User: My target is a ribosomal protein bS18-alanine N-acetyltransferase from unclassified Porticoccaceae, possibly just one domain: MDARDLAQVAAIEVEVTADPWSAKQFQQSLEDHQCLVICRQNADPTAPIGYMVMCTVLDQAEILNIAIDPKYQGHRFGSQLLNYGLRSLPEVIQEVLLEVRVSNFPAISLYFNYGFIEVGRRRDYYRTEFGREDAILMTLQRAVVDAGSVQS

The starting design is a 92-residue minibinder: MSEAERARAERERRFARQLKAVLRLYREARRTGDLSRLETGFSALEEIAGEVEGNPEMSDEERRRQLERLAELREALLRARARLERQEAENR

Here is the predicted structure of the unmutated complex.
């Protein structure tokens, strides 16, 4: 992701959530975070169809935002983006954290299938059209370097 | 493992737990906009840094490594505070 992607990323964001990030929030993330896009091979290279924003501190990563353009959902682009993003993390990362709306069953299913587990909930965390809804806190544990060396 | 290796391993696990507690404050502050959690995190980092700098049982390599981890976490807290302060100024 770079500054040229922000308009399209922001356009997708308003379509996929009732509480979208602003273009300014995405711009701040370009400075501070790991920002990825997914594009179709045979399309305009400046037209992303999805994005992922992660931060890393010490041995932990957090998925701050991930989305696929509604036109391209159901084609496994979300799974590809998640897998690519997590594989791109530094080897030192031992734990990946995220928050997801309790109503987002497709995303929750995706995360469980990848190996995430539920570790908590936040009441009334996300906005909806008619109020608020809970968030599920999920983590993925990655292999740790034991006291003994890992041999390849 | 020698007694010295066991003592180092135990010390490292303790510091890892302390740093993880600060990481929770950092994430909570970012999620809720609560700057007071960042201030608690800064105070905890100062205490840990004092323990690392003042521990005669640490090797120079171990001390340097732990101070680098503290510096990374402190930088993350500074960035989060700057972001939250900008958001508060914009919401006035």
């Amino acid at each position: 992701m770079d500054a040229r992607d922000l308009a399209q990323v922001a356009a997708i964001e308003v379509e996929v959530t009732a509480d979208p990030w602003s273009a300014k929030q995405f711009q701040q993330s370009l400075e501070d975070h790991q920002c990825l896009v997914i594009c179709r091979q045979n399309a305009d290279p400046t037209a992303p169809i999805g994005y992922m924003v992660m931060c890393t501190v010490l041995d932990q990563a957090e998925i701050l935002n991930i989305a696929i353009d509604p036109k391209y959902q159901g084609h496994r682009f979300g799974s590809q983006l998640l897998n690519y993003g997590l594989r791109s993390l530094p080897e030192v990362i031992q734990e990946v954290l995220l928050e997801v709306r309790v109503s987002n069953f497709p995303a929750i299913s995706l995360y469980f299938n990848y190996g995430f587990i539920e570790v908590g909930r936040r009441r009334d965390y996300y906005r909806t059209e008619f109020g608020r809804e809970d968030a599920i806190l999920m983590t993925l544990q990655r292999a740790v370097v034991d006291a003994g060396s890992v041999q390849s | 493992m020698s007694e010295a290796e066991r003592a180092r391993a135990e010390r490292e696990r303790r510091f890892a737990r302390q740093l993880k507690a600060v990481l929770r404050l950092y994430r909570e502050a970012r999620r809720t906009g609560d700057l007071s959690r960042l201030e608690t995190g800064f105070s905890a980092l100062e205490e840990i840094a004092g323990e690392v700098e003042g521990n005669p049982e640490m090797s120079d390599e171990e001390r340097r490594r732990q101070l680098e981890r503290l510096a990374e976490l402190r930088e993350a807290l500074l960035r989060a505070r700057a972001r939250l302060e900008r958001q508060e100024a914009e919401n006035r």

How does it sit?

Model: It binds through helices 1 and 3 in the model. All structures and outcomes here are computed, not measured. The binder's Leu19, Leu23, Tyr26 and Leu73 gather around the target's Val57 and Leu58. On helix 1, Arg27 hydrogen-bonds to target Gln60, Arg30 and Arg31 form salt bridges with target Glu62, and Glu28 pairs with target Arg122. On helix 3, Arg83 and Glu90 pair with the target's Asp32 and Lys24.

User: Is K20H/R31Y/R69F/R83H expected to raise or lower affinity?

Model: It is expected to lower it sharply, and no reliable pose emerges. Binder Arg31 can no longer pair with target Glu62 and Glu99, and histidine is a poor substitute for Arg83 against target Asp32. Lost charge pairing is a plausible cause, but this round cannot separate the four mutations.

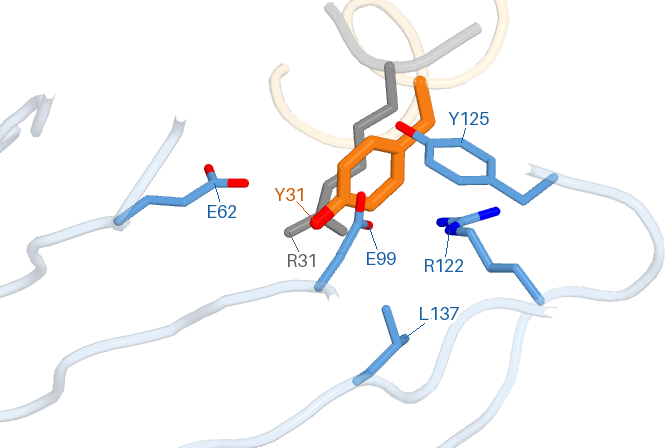
R31Y is overlaid on the earlier pose near target Glu62, Glu99 and Tyr125, with the old side chain gray, the new one orange and target residues blue. Dashes in these pictures mark polar contacts in a single prediction; the text goes by what most predictions agree on, which may be fewer bonds.

User: Could K20E/R30E/E51H/Q87L boost binding?

Model: Yes, it likely does, and this becomes the best design so far. Binder Glu20 hydrogen-bonds to target Gln60, which lysine only grazed. Glu30 gives up arginine's salt bridge with target Glu62, instead hydrogen-bonding to His33 and resting against Cys55 and Leu64. Leu87 adds packing against the target's Lys24, Gln25 and Gln28, while His51 makes no lasting contact. The credit belongs to the set.

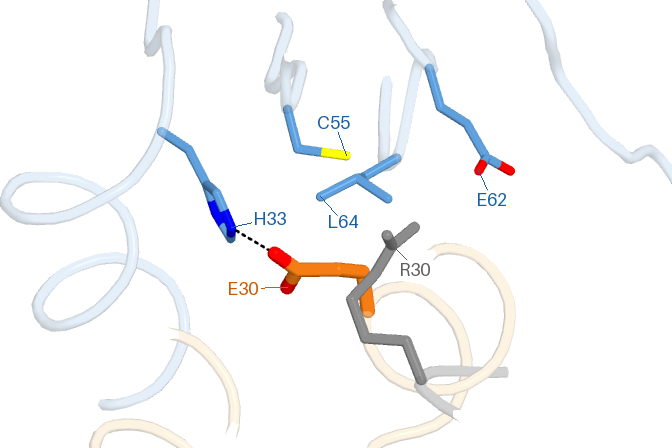
R30E is shown with target His33, Cys55, Glu62 and Leu64.

User: I'm considering ordering E20Q on top of that. Does it bind better or worse?

Model: Worse, by the prediction, so Glu20 stays. Glutamine keeps the hydrogen bond to target Gln60, though binder Ala76 loses touch with target Val57. A charged acceptor may make the stronger bond, but the contacts don't settle it.

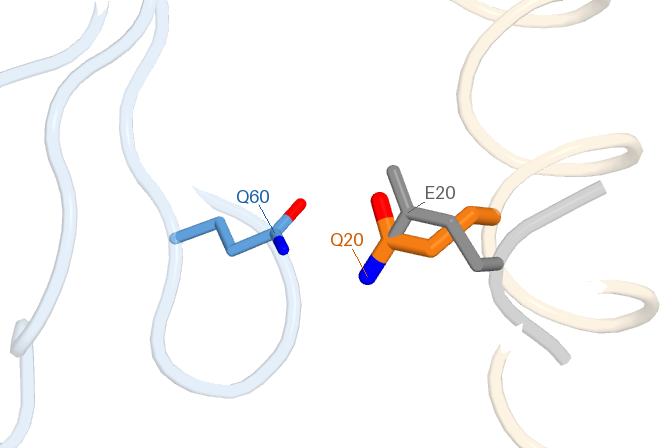
E20Q is shown beside target Gln60.

User: Would R27E/E30D/L73R/R79M enhance or reduce affinity?

Model: A large reduction is expected, with no dependable pose. Binder Arg27 pairs with target Glu62 in the best design so far, so glutamate there would face a like charge. The shorter Asp30 may also fall short of target His33. Binder positions 73 and 79 had only marginal contacts, but their mutations can't be cleared.

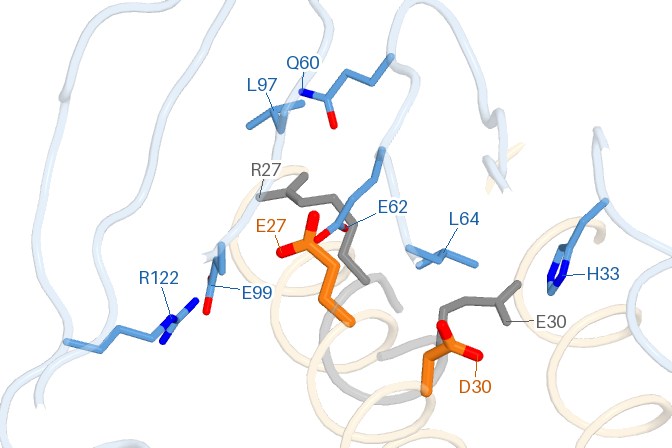
R27E and E30D are overlaid on the earlier pose near target His33, Gln60 and Glu62.

User: Could R83A strengthen binding?

Model: No, it likely weakens it greatly, leaving the binder without a convincing placement. Binder Arg83 lies against target Gln28, forms a salt bridge with Asp32 and hydrogen-bonds to His33. Alanine offers neither the reach nor the charge, which suggests this arginine anchors helix 3.

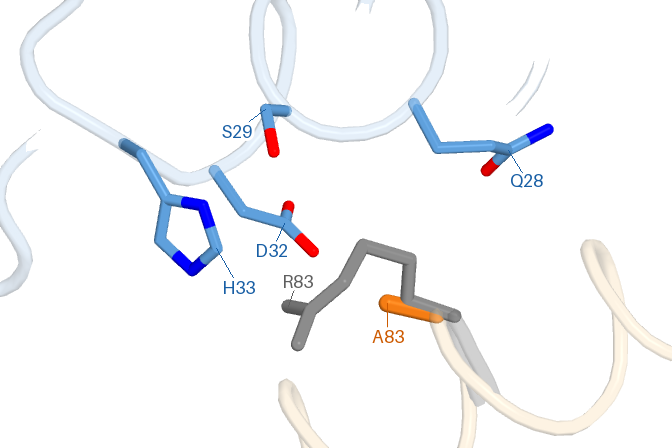
R83A is overlaid on the earlier pose near target Gln28, Asp32 and His33.

User: Would R86Y be a better or worse one to order?

Model: Neither: predicted binding is about the same, and Arg86 stays. Tyrosine trades a hydrogen bond to target Gln28 and a salt bridge with Glu31 for packing against Lys24 and Gln28. Binder Arg31 also loses its hydrogen bond to target Tyr125. The gains and losses appear to cancel.

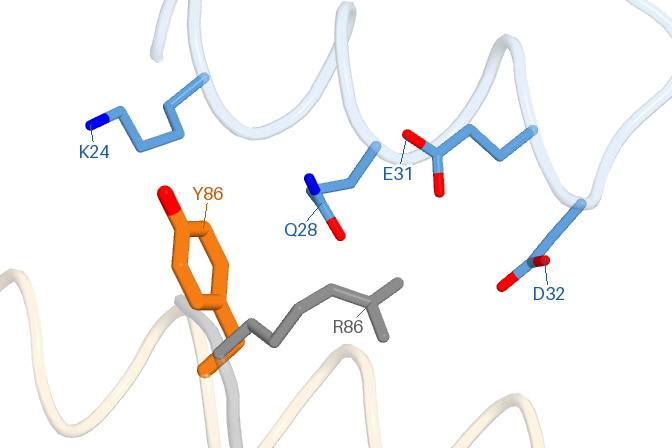
R86Y is shown with target Lys24, Gln28 and Glu31.

User: Which way is E20T/Y26P/E72D/E90K expected to move affinity?

Model: Far down, and the model finds no trustworthy pose. Proline removes the binder ring that touches target Val57 and probably disrupts helix 1. The shorter Thr20 and Asp72 may miss their hydrogen bonds to target Gln60 and the Leu58 backbone, while Lys90 brings positive charge toward target Lys24. Any of these could contribute.

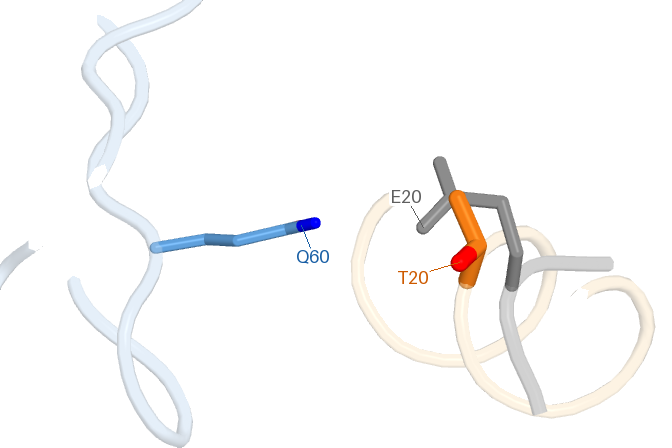
E20T is overlaid on the earlier pose beside target Gln60.

User: Could A76K boost binding?

Model: Yes, it likely does, making this the best design so far. Like alanine, binder Lys76 touches target Val57, but it also reaches far enough to hydrogen-bond to the backbone of Thr56. Elsewhere, binder Arg79 gains a salt bridge with target Asp32, and Leu23 regains contact with target Gln60. Lysine seems to suit this spot because its carbon chain packs while its tip donates a hydrogen bond.

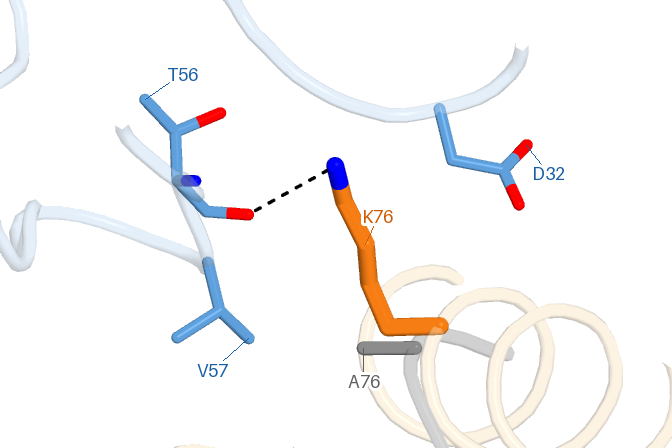
A76K is shown with target Asp32, Thr56 and Val57.

User: If I order Y26W in that design, should I expect better or worse binding?

Model: Much worse, according to the prediction. Tryptophan keeps the contact with target Val57 and adds Cys55, but the binder's Leu23, Arg27 and Glu30 lose packing against the target's Gln60, Leu97 and His33, respectively. The larger ring may push its neighbors out of place, so Tyr26 stays.

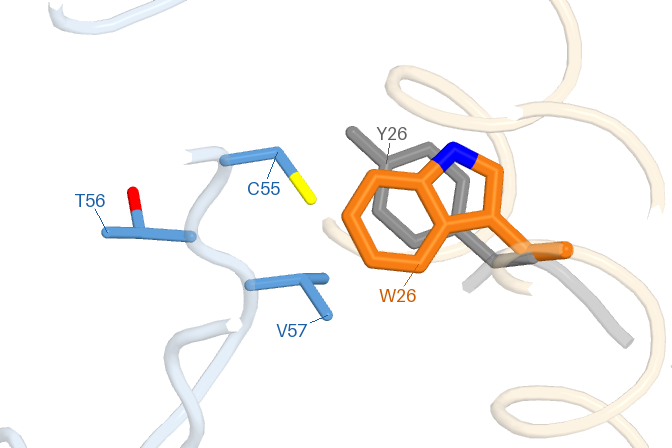
Y26W is shown with target Cys55, Thr56 and Val57.

User: Is E30K expected to enhance or reduce affinity?

Model: To reduce it severely, with no credible pose remaining. Binder Glu30 hydrogen-bonds to target His33 and nestles against Cys55 and Leu64, and lysine cannot accept a hydrogen bond. Still, the starting design docks with arginine here, so I infer a preference for glutamate in this arrangement rather than a ban on positive charge.

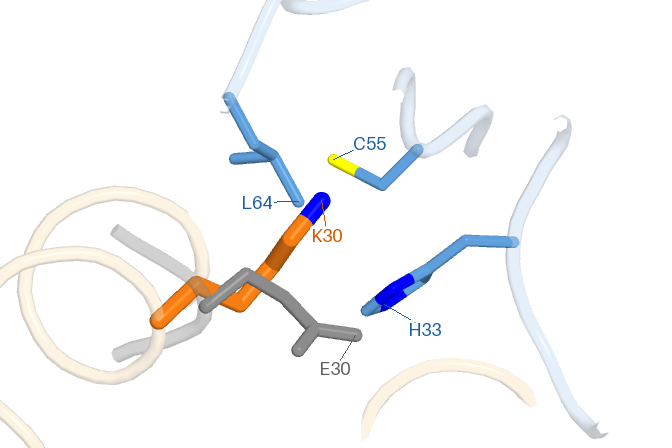
E30K is overlaid on the earlier pose near target His33, Cys55 and Leu64.

User: Might E30R/E47M/K76A/L87Q improve binding?

Model: No, binding likely falls steeply, and the placement becomes uncertain. Three mutations restore starting residues, removing the side chains that bond to target His33 and Thr56 and pack against its Lys24, Gln25 and Gln28. Binder Glu47 had no steady target contact. Those reversals could explain a drop, though not why docking fails when the starting design manages it.

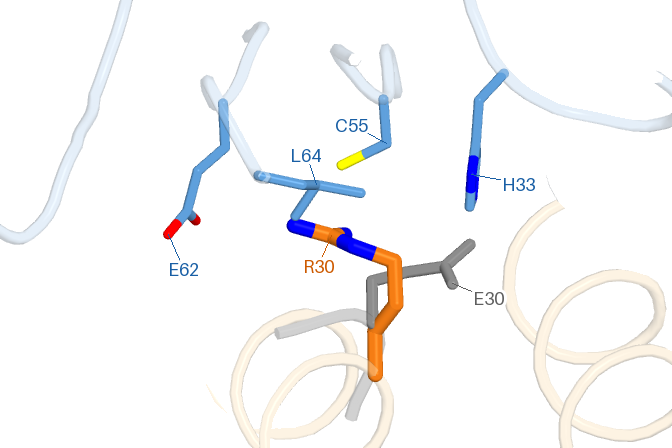
E30R is overlaid on the earlier pose near target His33, Cys55, Glu62 and Leu64.

User: What about ordering L23E: better or worse?

Model: Far worse in the prediction, which yields no reliable pose. Binder Leu23 sits against the target's Val57, Leu58 and Gln60. Glutamate would press a charge onto this largely hydrophobic patch, probably losing water without finding a compensating partner.

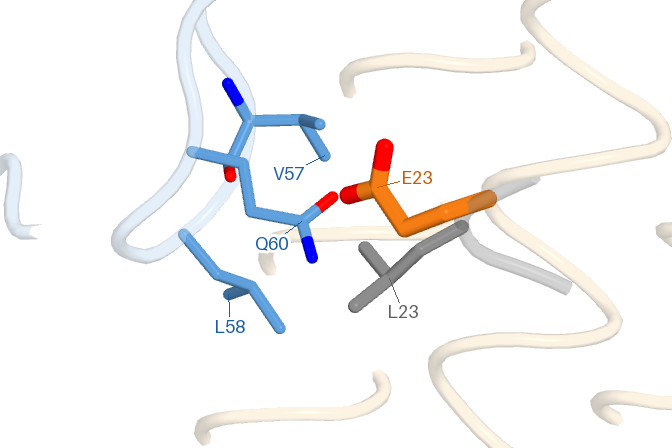
L23E is overlaid on the earlier pose near target Val57, Leu58 and Gln60.

User: Should L23P/Y26L/E72D/E90F raise or lower affinity?

Model: It is expected to lower it greatly, with no clear docking position. Proline probably distorts helix 1 where it meets target Val57 and Leu58, and Leu26 replaces the ring beside Val57. Binder Asp72 may not reach the target backbone, and Phe90 removes the acid near target Lys24. Their separate effects are unknown.

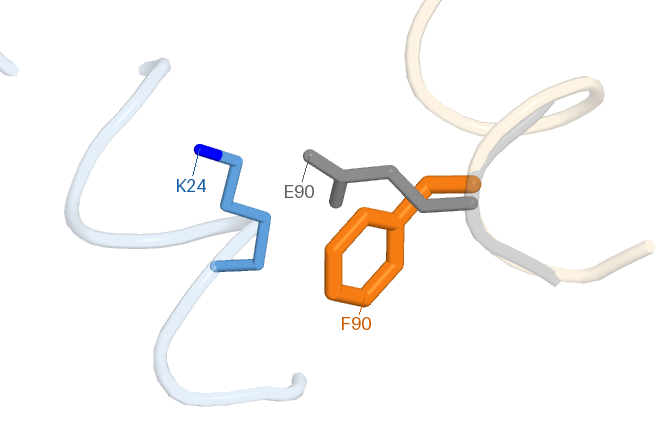
E90F is overlaid on the earlier pose beside target Lys24.

User: Could L23Y/L73R/R86Y/E90F tighten binding?

Model: No, it likely loosens it a great deal, leaving no dependable pose. R86Y was roughly neutral alone in an earlier design, so suspicion falls on the others. Binder Tyr23 may crowd target Val57 and Leu58, Arg73 brings charge near that patch, and Phe90 cannot pair with target Lys24.

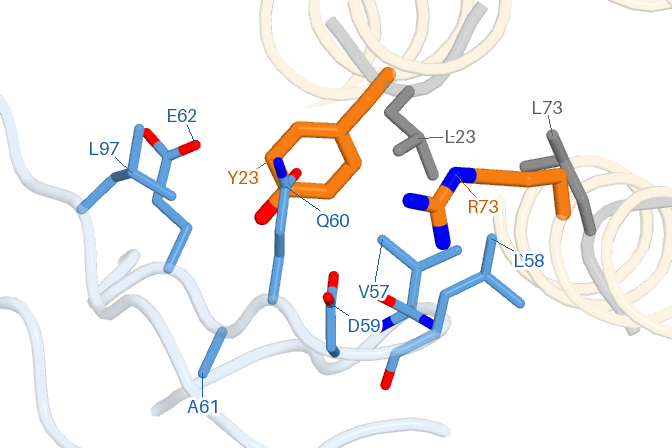
L23Y and L73R are overlaid on the earlier pose near target Val57, Leu58 and Gln60.

User: And if I order R27Q, does it bind better or worse?

Model: Predicted binding is far worse. Binder Arg27 hydrogen-bonds to target Gln60, forms a salt bridge with Glu62 and leans on Leu97, whereas glutamine only brushes all three. Binder Glu20 also loses its bond to target Gln60. Arginine's length and charge appear to hold this network together.

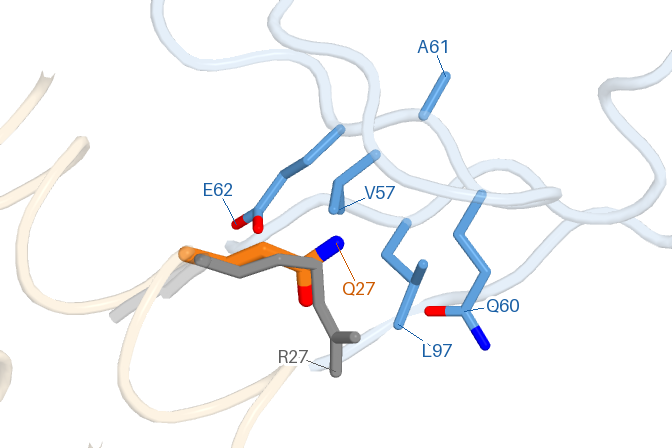
R27Q is shown with target Gln60, Glu62 and Leu97.

User: Which design comes out best overall?

Model: The one carrying K20E/R30E/E51H/A76K/Q87L. It is predicted to bind far better than the start, with a confidently modelled interface.

Its sequence is: MSEAERARAERERRFARQLEAVLRLYREAERTGDLSRLETGFSALEEIAGHVEGNPEMSDEERRRQLERLAELREKLLRARARLERLEAENR

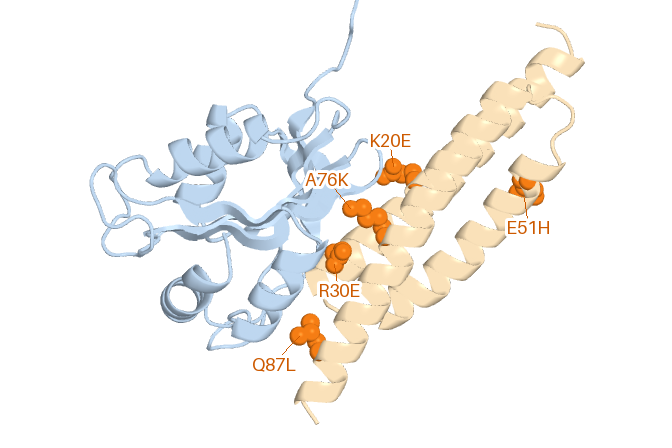
The final complex shows the target in pale blue and the binder in pale orange, with side chains that differ from the start as orange spheres.

User: So what does this target want from a binder?

Model: The predictions favor a snug hydrophobic patch against the target's Val57 and Leu58, surrounded by long polar side chains. On the binder, that means leucine at 23 and tyrosine at 26, with arginine at 27 for target Glu62 and at 83 for target Asp32. They also favor glutamate at 20 and 30, for target Gln60 and His33, and lysine at 76, for the Thr56 backbone.

Binder Arg31, Glu72 and Leu87 make plausible supporting contacts, though none is tested alone, and position 86 accepts arginine or tyrosine. The predictions argue against an acid at 23, tryptophan at 26, lysine at 30, neutralizing Glu20, or shortening and neutralizing Arg27 or Arg83. Proline in helix 1 also looks risky, although it appears only alongside other mutations.